Client: My target is bacterial homoisocitrate dehydrogenase, possibly just one domain of it: MPGANLGTRFAVFEAVHGSAPDIAGKGIANPIAVIRSAALLLEHVGHGAAGARIERAVIKTLQAGVGLTGDIGGTGTTATITDQIIKNLGA

My starting binder is this nanobody: QVQLQESGGGLVQAGGSLRLSCAVSGSGIIVILVDWYRQAPGKQRELVASLVITGDTKYADSVKGRFTITRDNAKNTVYLQMNSLKPEDTAVYYCHALILNGRPGHSLGQYWGQGTQVTVSS

Here is the predicted structure of the unmutated complex.
Amino acid sequence: MPGANLGTRFAVFEAVHGSAPDIAGKGIANPIAVIRSAALLLEHVGHGAAGARIERAVIKTLQAGVGLTGDIGGTGTTATITDQIIKNLGA
Amino acid sequence: QVQLQESGGGLVQAGGSLRLSCAVSGSGIIVILVDWYRQAPGKQRELVASLVITGDTKYADSVKGRFTITRDNAKNTVYLQMNSLKPEDTAVYYCHALILNGRPGHSLGQYWGQGTQVTVSS
Repeated sequence: MPGANLGTRFAVFEAVHGSAPDIAGKGIANPIAVIRSAALLLEHVGHGAAGARIERAVIKTLQAGVGLTGDIGGTGTTATITDQIIKNLGA
Repeated sequence: QVQLQESGGGLVQAGGSLRLSCAVSGSGIIVILVDWYRQAPGKQRELVASLVITGDTKYADSVKGRFTITRDNAKNTVYLQMNSLKPEDTAVYYCHALILNGRPGHSLGQYWGQGTQVTVSS
């Protein structure tokens, strides 16, 4: 049953890769590693095209340099870089 | 913190329509993926439809052409429009989501709703 295994496939993915650690709730952490983990998880569960689109959006956001967090040279927040990534999904 | 609330289930005649809603609540969240699953008595839970933040969708073969998954980003709500309903569609329907939670920090998690009953009478 293809659909019956999605929850199990998510659980297996998390056991291998883990969740990203919490950084004190300051809202300035760079979420790219977690977003890229989501793209890999989407590939794992049969949404490979969507995963690839997310990866391309991350690259486009980094190339544009808008909304980036401080660790990669910007003045933005977790929210601003995430918003840019979503915008670059082709919305 | 993050909660999924299904609504819109009920009793409907074969050939009828229902629209299920999955409202996603929580602050600082990004909804990456929303699935609808269903579970009929004595059967395994099965995937019905998926919608990714990219707009990409998937449907079970048994519902293609009859069910449509959509979202309203302003309300953080995902809908399952179910047309041409059959008795075989009778099940508890569950919303499942993969959510990037920006608080505390940024974490990726899975969430399930409590389910909503859909009953299709012949």

Where do they meet?

Consultant: On a mostly helical surface. Numbering each chain sequentially, not by an antibody scheme, the binder's CDR1 and CDR3 loops cover hydrophobic target residues including Phe10, Val34, Leu41 and Leu42, while CDR2 reaches the target's His47 and Arg53. All structures and binding changes here are computed, not measured.

Client: What happens to affinity when L98W/G105N/L108V goes into the binder?

Consultant: Predicted affinity holds steady, so we keep the starting design. The binder adopts a different pose. In CDR3, Trp98 trades the target's Phe10 for Val45 while keeping Leu41, and Val108 leaves target Ser37 and Ala38 for Leu41. The binder's Asn105 finds no lasting partner. One set of hydrophobic contacts seems to substitute for another.

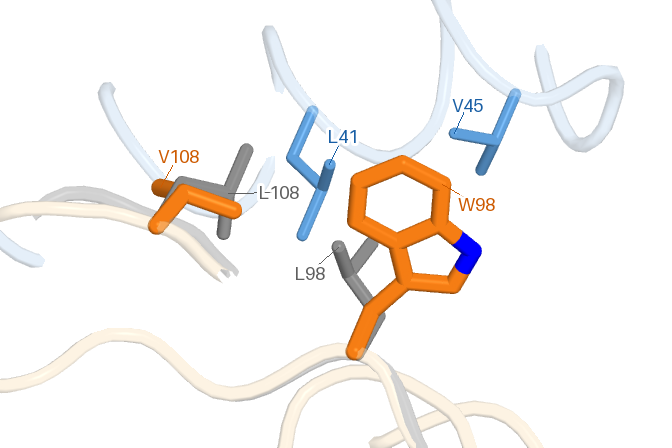
L98W and L108V, with old side chains gray, new ones orange, and target Leu41 and Val45 blue. These views use one predicted model apiece and draw its polar contacts as dashes; the text counts only contacts that most of the models share.

Client: Would swapping to the I53F/D56Y variant improve our hit?

Consultant: No, a predicted setback. In CDR2, Ile53 rests against the target's Leu89, and Asp56 forms a salt bridge with its Arg53. The variant cannot be placed reliably. Losing the charge pair is a plausible cause, though the bulkier Phe53 could also contribute.

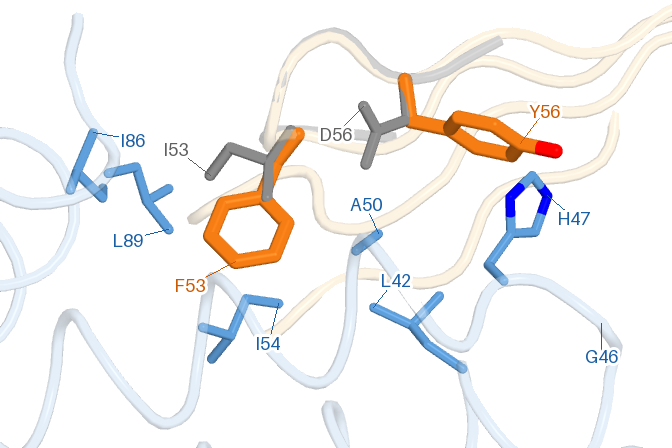
I53F and D56Y near target His47, Ala50 and Leu89.

Client: Is I32R/L100W an upgrade?

Consultant: No, a predicted downgrade, with no dependable binding arrangement. The binder's Ile32 in CDR1 normally meets target Leu42, and its Leu100 in CDR3 meets target Val34 and Ile35. A charge or a large ring may fit these nonpolar spots poorly, but the two effects cannot be separated.

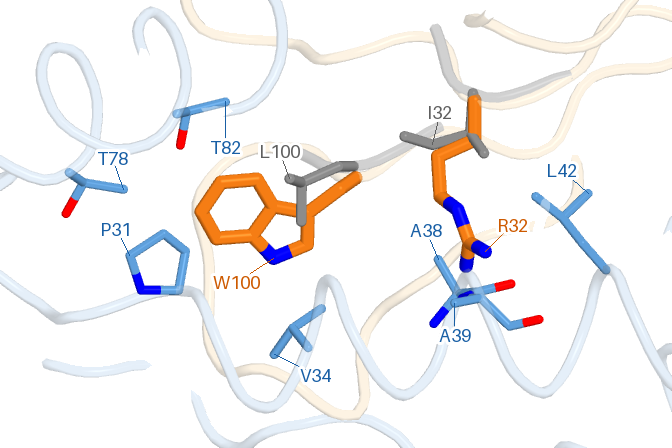
I32R and L100W near target Val34, Ala38 and Leu42.

Client: What's your verdict on G102L: a help, a hindrance, or neither?

Consultant: A help to predicted binding, and it becomes the best design so far. Gly102 in CDR3 has no consistent contact, whereas leucine reaches the target's Thr78 and Thr82. Threonine offers a methyl group as well as a hydroxyl, so added nonpolar packing probably explains the gain. The binder's Ile32 also picks up target Ala38.

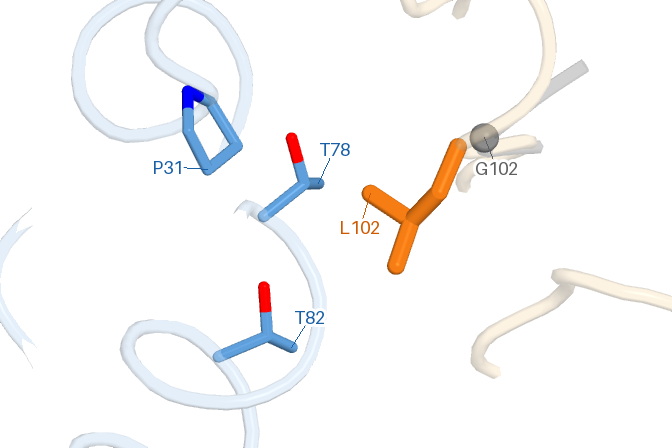
G102L with target Pro31, Thr78 and Thr82.

Client: How does affinity respond if we add G105S?

Consultant: Computed affinity rises, so the mutation carries forward. Serine only grazes the target's Ala24, as glycine does. Elsewhere in CDR3, Leu108 gains contact with target Ser37 and His106 loses target Thr78. These contacts don't clearly explain the improvement.

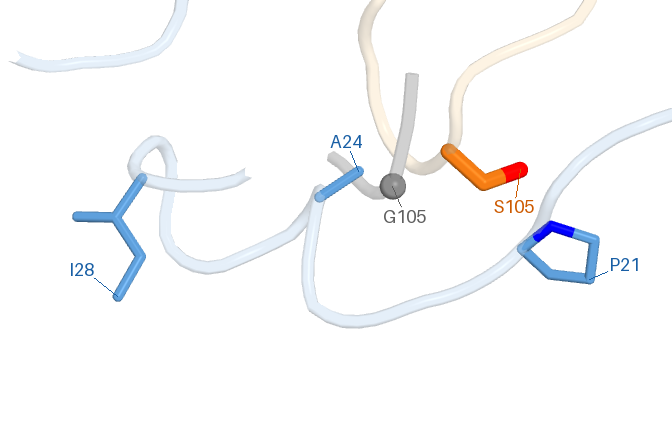
G105S with target Pro21, Ala24 and Ile28.

Client: Would P104G/S105A/H106F improve on the best design so far?

Consultant: Yes, a predicted improvement, and all three CDR3 mutations stay. Phe106 keeps histidine's contacts with target Ala29, Pro31 and Val34 and adds Asn30 and Thr78, while the binder's Leu102 gains target Pro31. Position 104 gives up a backbone hydrogen bond to target Gly25, and Ala105 remains peripheral. The more hydrophobic ring may outweigh the lost bond, although this round doesn't isolate it.

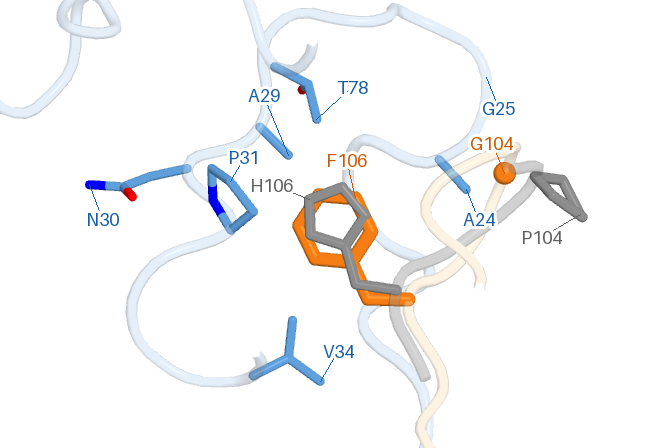
H106F and P104G with target Gly25, Asn30, Pro31, Val34 and Thr78.

Client: Does V52F/F106L/L108R count as an upgrade?

Consultant: No, a large predicted downgrade, with a shifted pose. In CDR2, Phe52 abandons valine's contacts with target Leu42 and His47 for Arg53 and Ile54. Leu106 loses target Asn30 and Thr78. Arg108 hydrogen-bonds to target Ser37 but brings a charge among nonpolar Val34, Ala38 and Leu41. The binder's Ile32 and Ile53 also lose their packing. Any of the three mutations could be responsible.

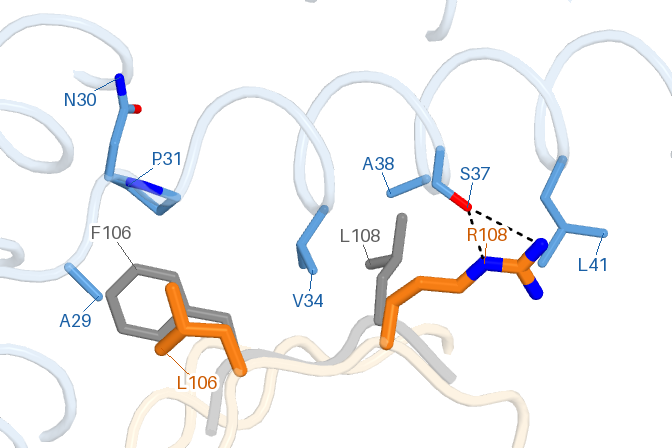
F106L and L108R with target Pro31, Val34, Ser37 and Leu41.

Client: Does I32M help, hinder, or do neither?

Consultant: Neither, really, by prediction, so Ile32 stays. Methionine in this CDR1 position keeps target Ala38 but loses Leu42, while the binder's Leu100 gains target Ile35. Another hydrophobic side chain of similar size appears to be tolerated.

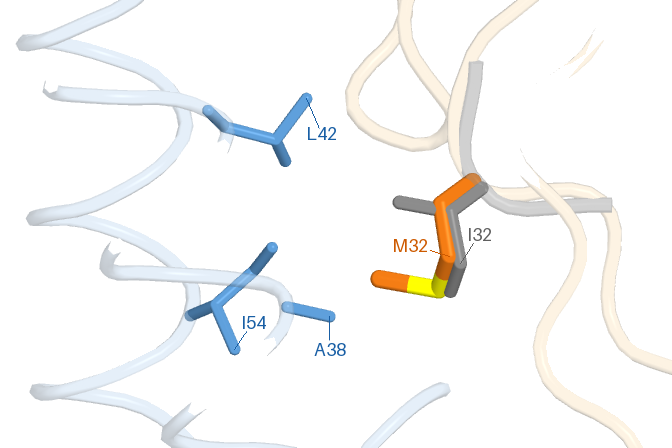
I32M with target Ala38, Leu42 and Ile54.

Client: What happens to affinity with L98V/Q110G?

Consultant: Modelled affinity rises, making this the best design so far. In CDR3, Val98 retains target Leu41 and adds Phe10, which Gln110 contacts but Gly110 only brushes. The binder's Leu33 gains target His47, and its Leu108 gains target Leu41. Smaller side chains may let the surfaces settle closer, though neither mutation can be credited alone.

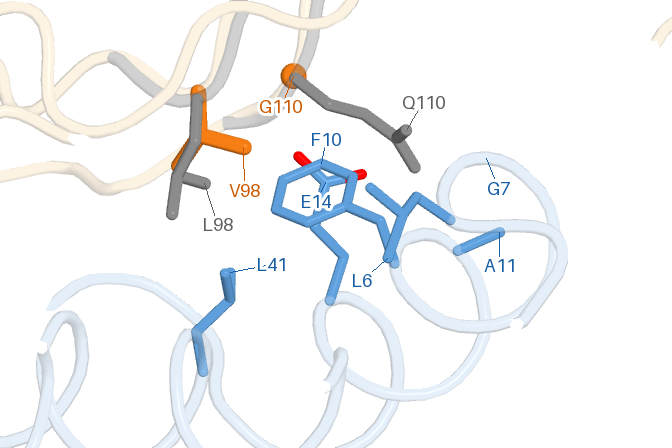
L98V and Q110G with target Phe10, Glu14 and Leu41.

Client: Would moving on to G110R improve our hit?

Consultant: No, a setback in predicted binding. Gly110 lies lightly against the target's Phe10 and Glu14. Arginine forms no salt bridge with that glutamate and merely skims target Val45 as the pose shifts. A long, charged side chain seems hard to accommodate here.

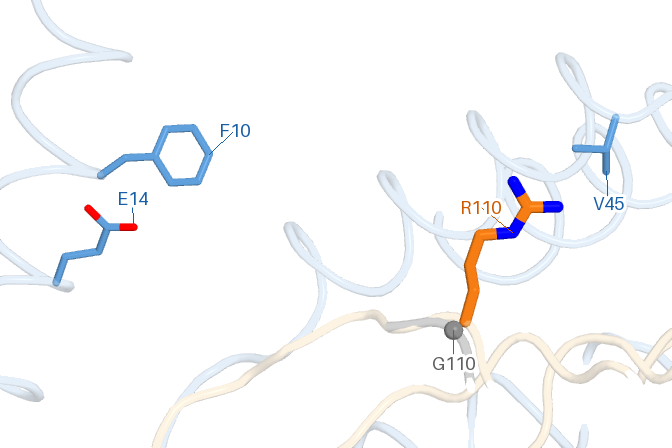
G110R with target Phe10, Glu14 and Val45.

Client: Is D56W/K58D/G109E an upgrade?

Consultant: No, a steep predicted downgrade, leaving no trustworthy pose. CDR2 gives up Asp56, which pairs with target Arg53, and Lys58, which hydrogen-bonds to the target's Gly46 backbone and lies against its His47. In CDR3, Glu109 puts an acid where glycine sits near target Glu14. Lost polar contacts and charge repulsion are both plausible causes.

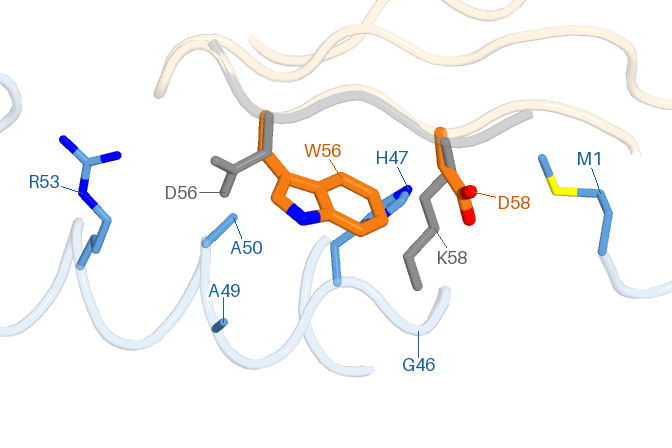
D56W and K58D with target Gly46, His47 and Arg53.

Client: Your verdict on L108K: help, hindrance, or neither?

Consultant: A major hindrance to predicted binding. Leu108 in CDR3 nestles against the target's Ser37, Ala38 and Leu41, whereas lysine holds no stable contact. The binder shifts, and its Leu102 loses target Pro31 and Thr78. This single mutation suggests that the patch needs a nonpolar partner, probably because burying an unpaired charge is costly.

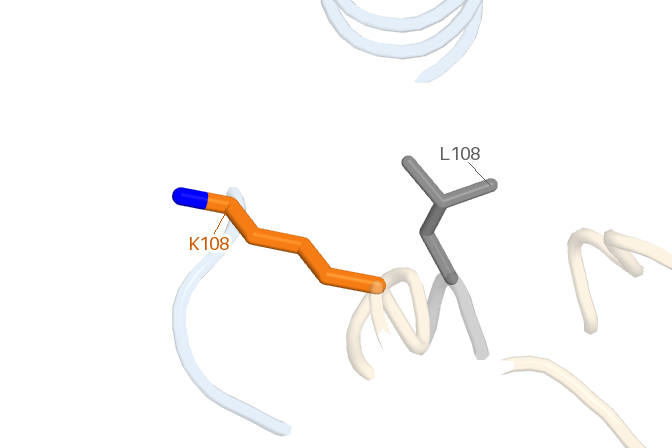
L108K in the binder's CDR3.

Client: What does I30T/V52F/G110N do to affinity?

Consultant: Predicted affinity falls sharply, and no convincing pose emerges. The binder's Ile30 in CDR1 and Gly110 in CDR3 make only glancing contacts, but its Val52 sits against target Leu42, His47 and Ala50. Crowding by phenylalanine would fit both rounds containing V52F, though other mutations accompany it each time.

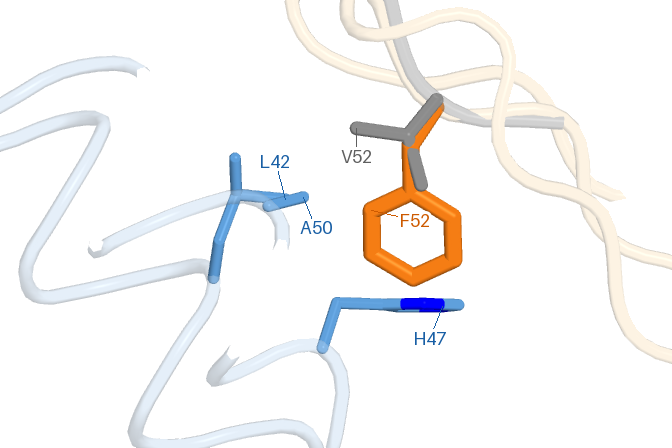
V52F with target Leu42, His47 and Ala50.

Client: Would trading the best design so far for T54Y/G109Y be an improvement?

Consultant: No, a predicted setback. In CDR2, Tyr54 keeps the backbone hydrogen bond to target Arg53 but exchanges threonine's packing against Ala50 and Arg53 for Leu89. Tyr109 hardly reaches target Glu14. As the pose shifts, the binder gains polar contacts with target Arg9 and His47, but its Asp56 salt bridge disappears, along with packing by its Leu33 and Ile53 against target His47 and Leu89. The gains apparently don't cover the losses.

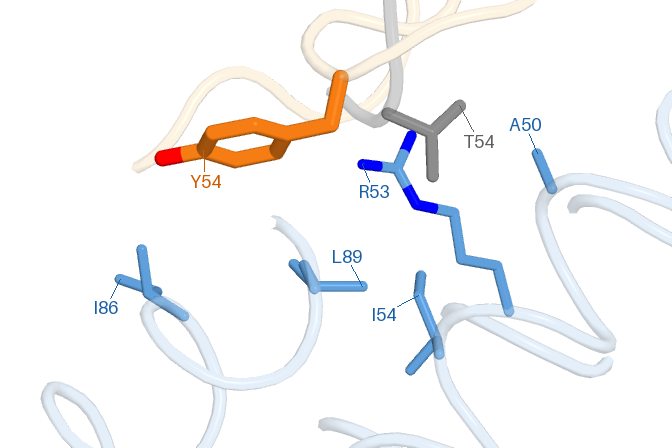
T54Y with target Ala50, Arg53 and Leu89.

Client: Is L102M/A105Y an upgrade?

Consultant: No, a downgrade in computed binding. In CDR3, Met102 keeps target Pro31 and Thr82 but swaps Thr78 for Ile35. Tyr105 just brushes target Asp22, where alanine has no regular partner, and the binder's Phe106 loses target Asn30. The loop may fit less snugly through either mutation.

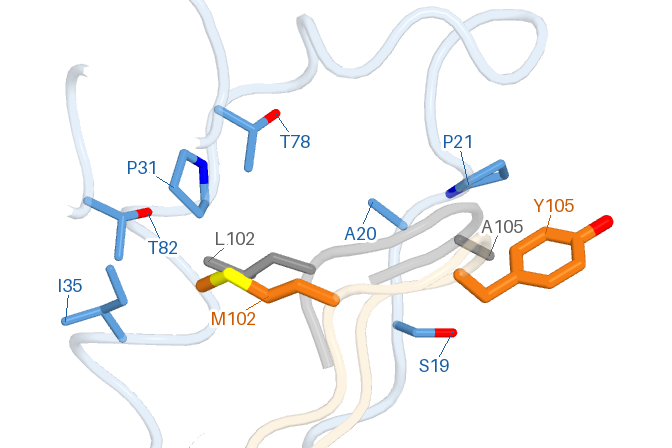
L102M and A105Y with target Pro31, Ile35, Thr78 and Thr82.

Client: And A105R/L108Y/G110K: a help, a hindrance, or neither?

Consultant: A large predicted hindrance. CDR3 does make new contacts: Arg105 forms a salt bridge with target Glu14, Tyr108 a backbone hydrogen bond with target Phe13, and Lys110 meets target Val12. But the pose moves, position 108 leaves target Ser37 and Ala38, and the binder's Ile32, Leu33 and Lys58 each lose a contact. New polar bonds seem a poor trade for the earlier fit.

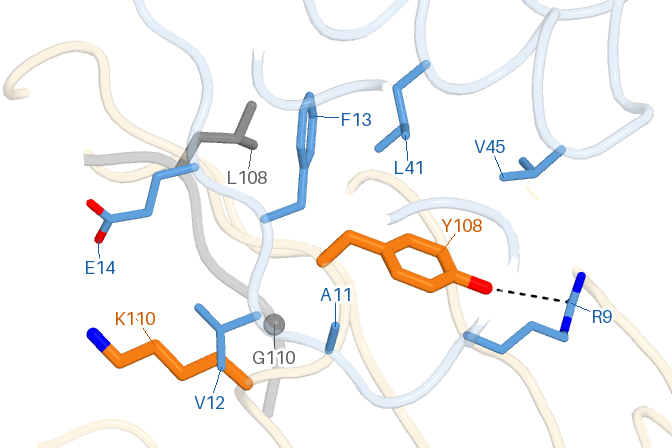
L108Y and G110K with target Val12, Phe13, Leu41 and Val45.

Client: Where does affinity go with I32K/F106N/G110P?

Consultant: It is predicted to fall a long way, and the binder's placement becomes uncertain. Lysine replaces the CDR1 isoleucine facing target Ala38 and Leu42, asparagine replaces the CDR3 ring covering target Pro31 and Val34, and proline restricts the backbone at binder position 110. Each could plausibly do harm.

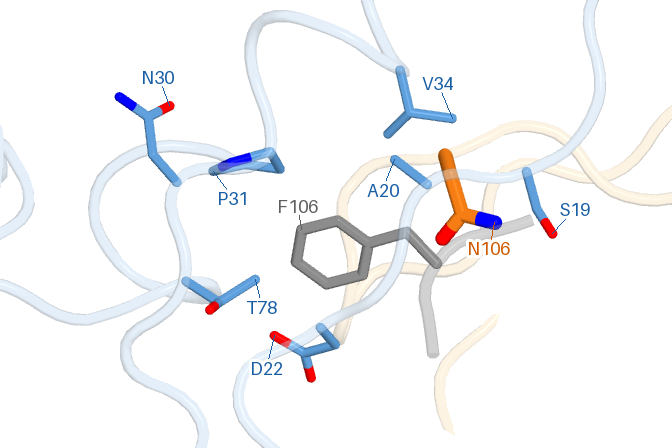
F106N with target Asn30, Pro31, Val34 and Thr78.

Client: Which design comes out best overall?

Consultant: The one carrying L98V/G102L/P104G/G105A/H106F/Q110G, all in CDR3. Its interface is confidently modelled, and its predicted binding is far better than the starting design's. Its sequence is: QVQLQESGGGLVQAGGSLRLSCAVSGSGIIVILVDWYRQAPGKQRELVASLVITGDTKYADSVKGRFTITRDNAKNTVYLQMNSLKPEDTAVYYCHAVILNLRGAFSLGGYWGQGTQVTVSS

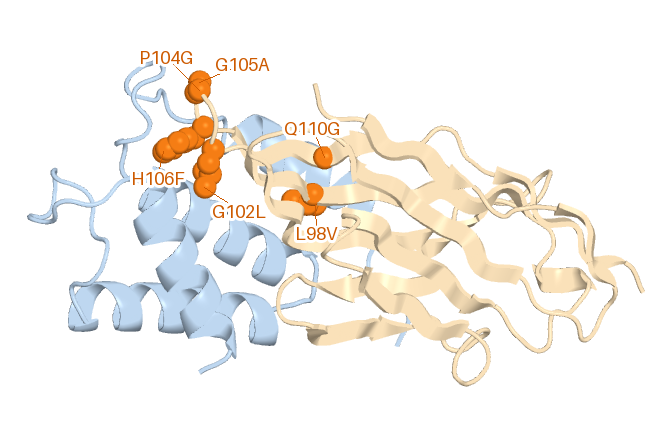
The whole complex, with the target pale blue, the binder pale orange, and side chains that differ from the start as orange spheres.

Client: So what does this target want from a binder?

Consultant: The predictions favor a hydrophobic CDR3. That means leucine at 108 against target Ser37, Ala38 and Leu41, and leucine at 102 against target Pro31, Thr78 and Thr82, both supported by single mutations. Phenylalanine at 106, valine at 98 and glycine at 110 are favored too, though their gains come from combined mutations.

Around these, the favored design keeps aliphatic side chains at binder positions 32, 33, 52, 53 and 100. Its CDR2 supplies the polar contacts: Asp56 and Thr54 to the target's Arg53, and Lys58 to the target's Gly46 backbone.

The predictions argue against positive charge at binder positions 108 and 110 and, less directly, against charge at 32, a bulky ring at 52, or removing Asp56. They also favor preserving the established hydrophobic fit over adding salt bridges that come with a displaced binder.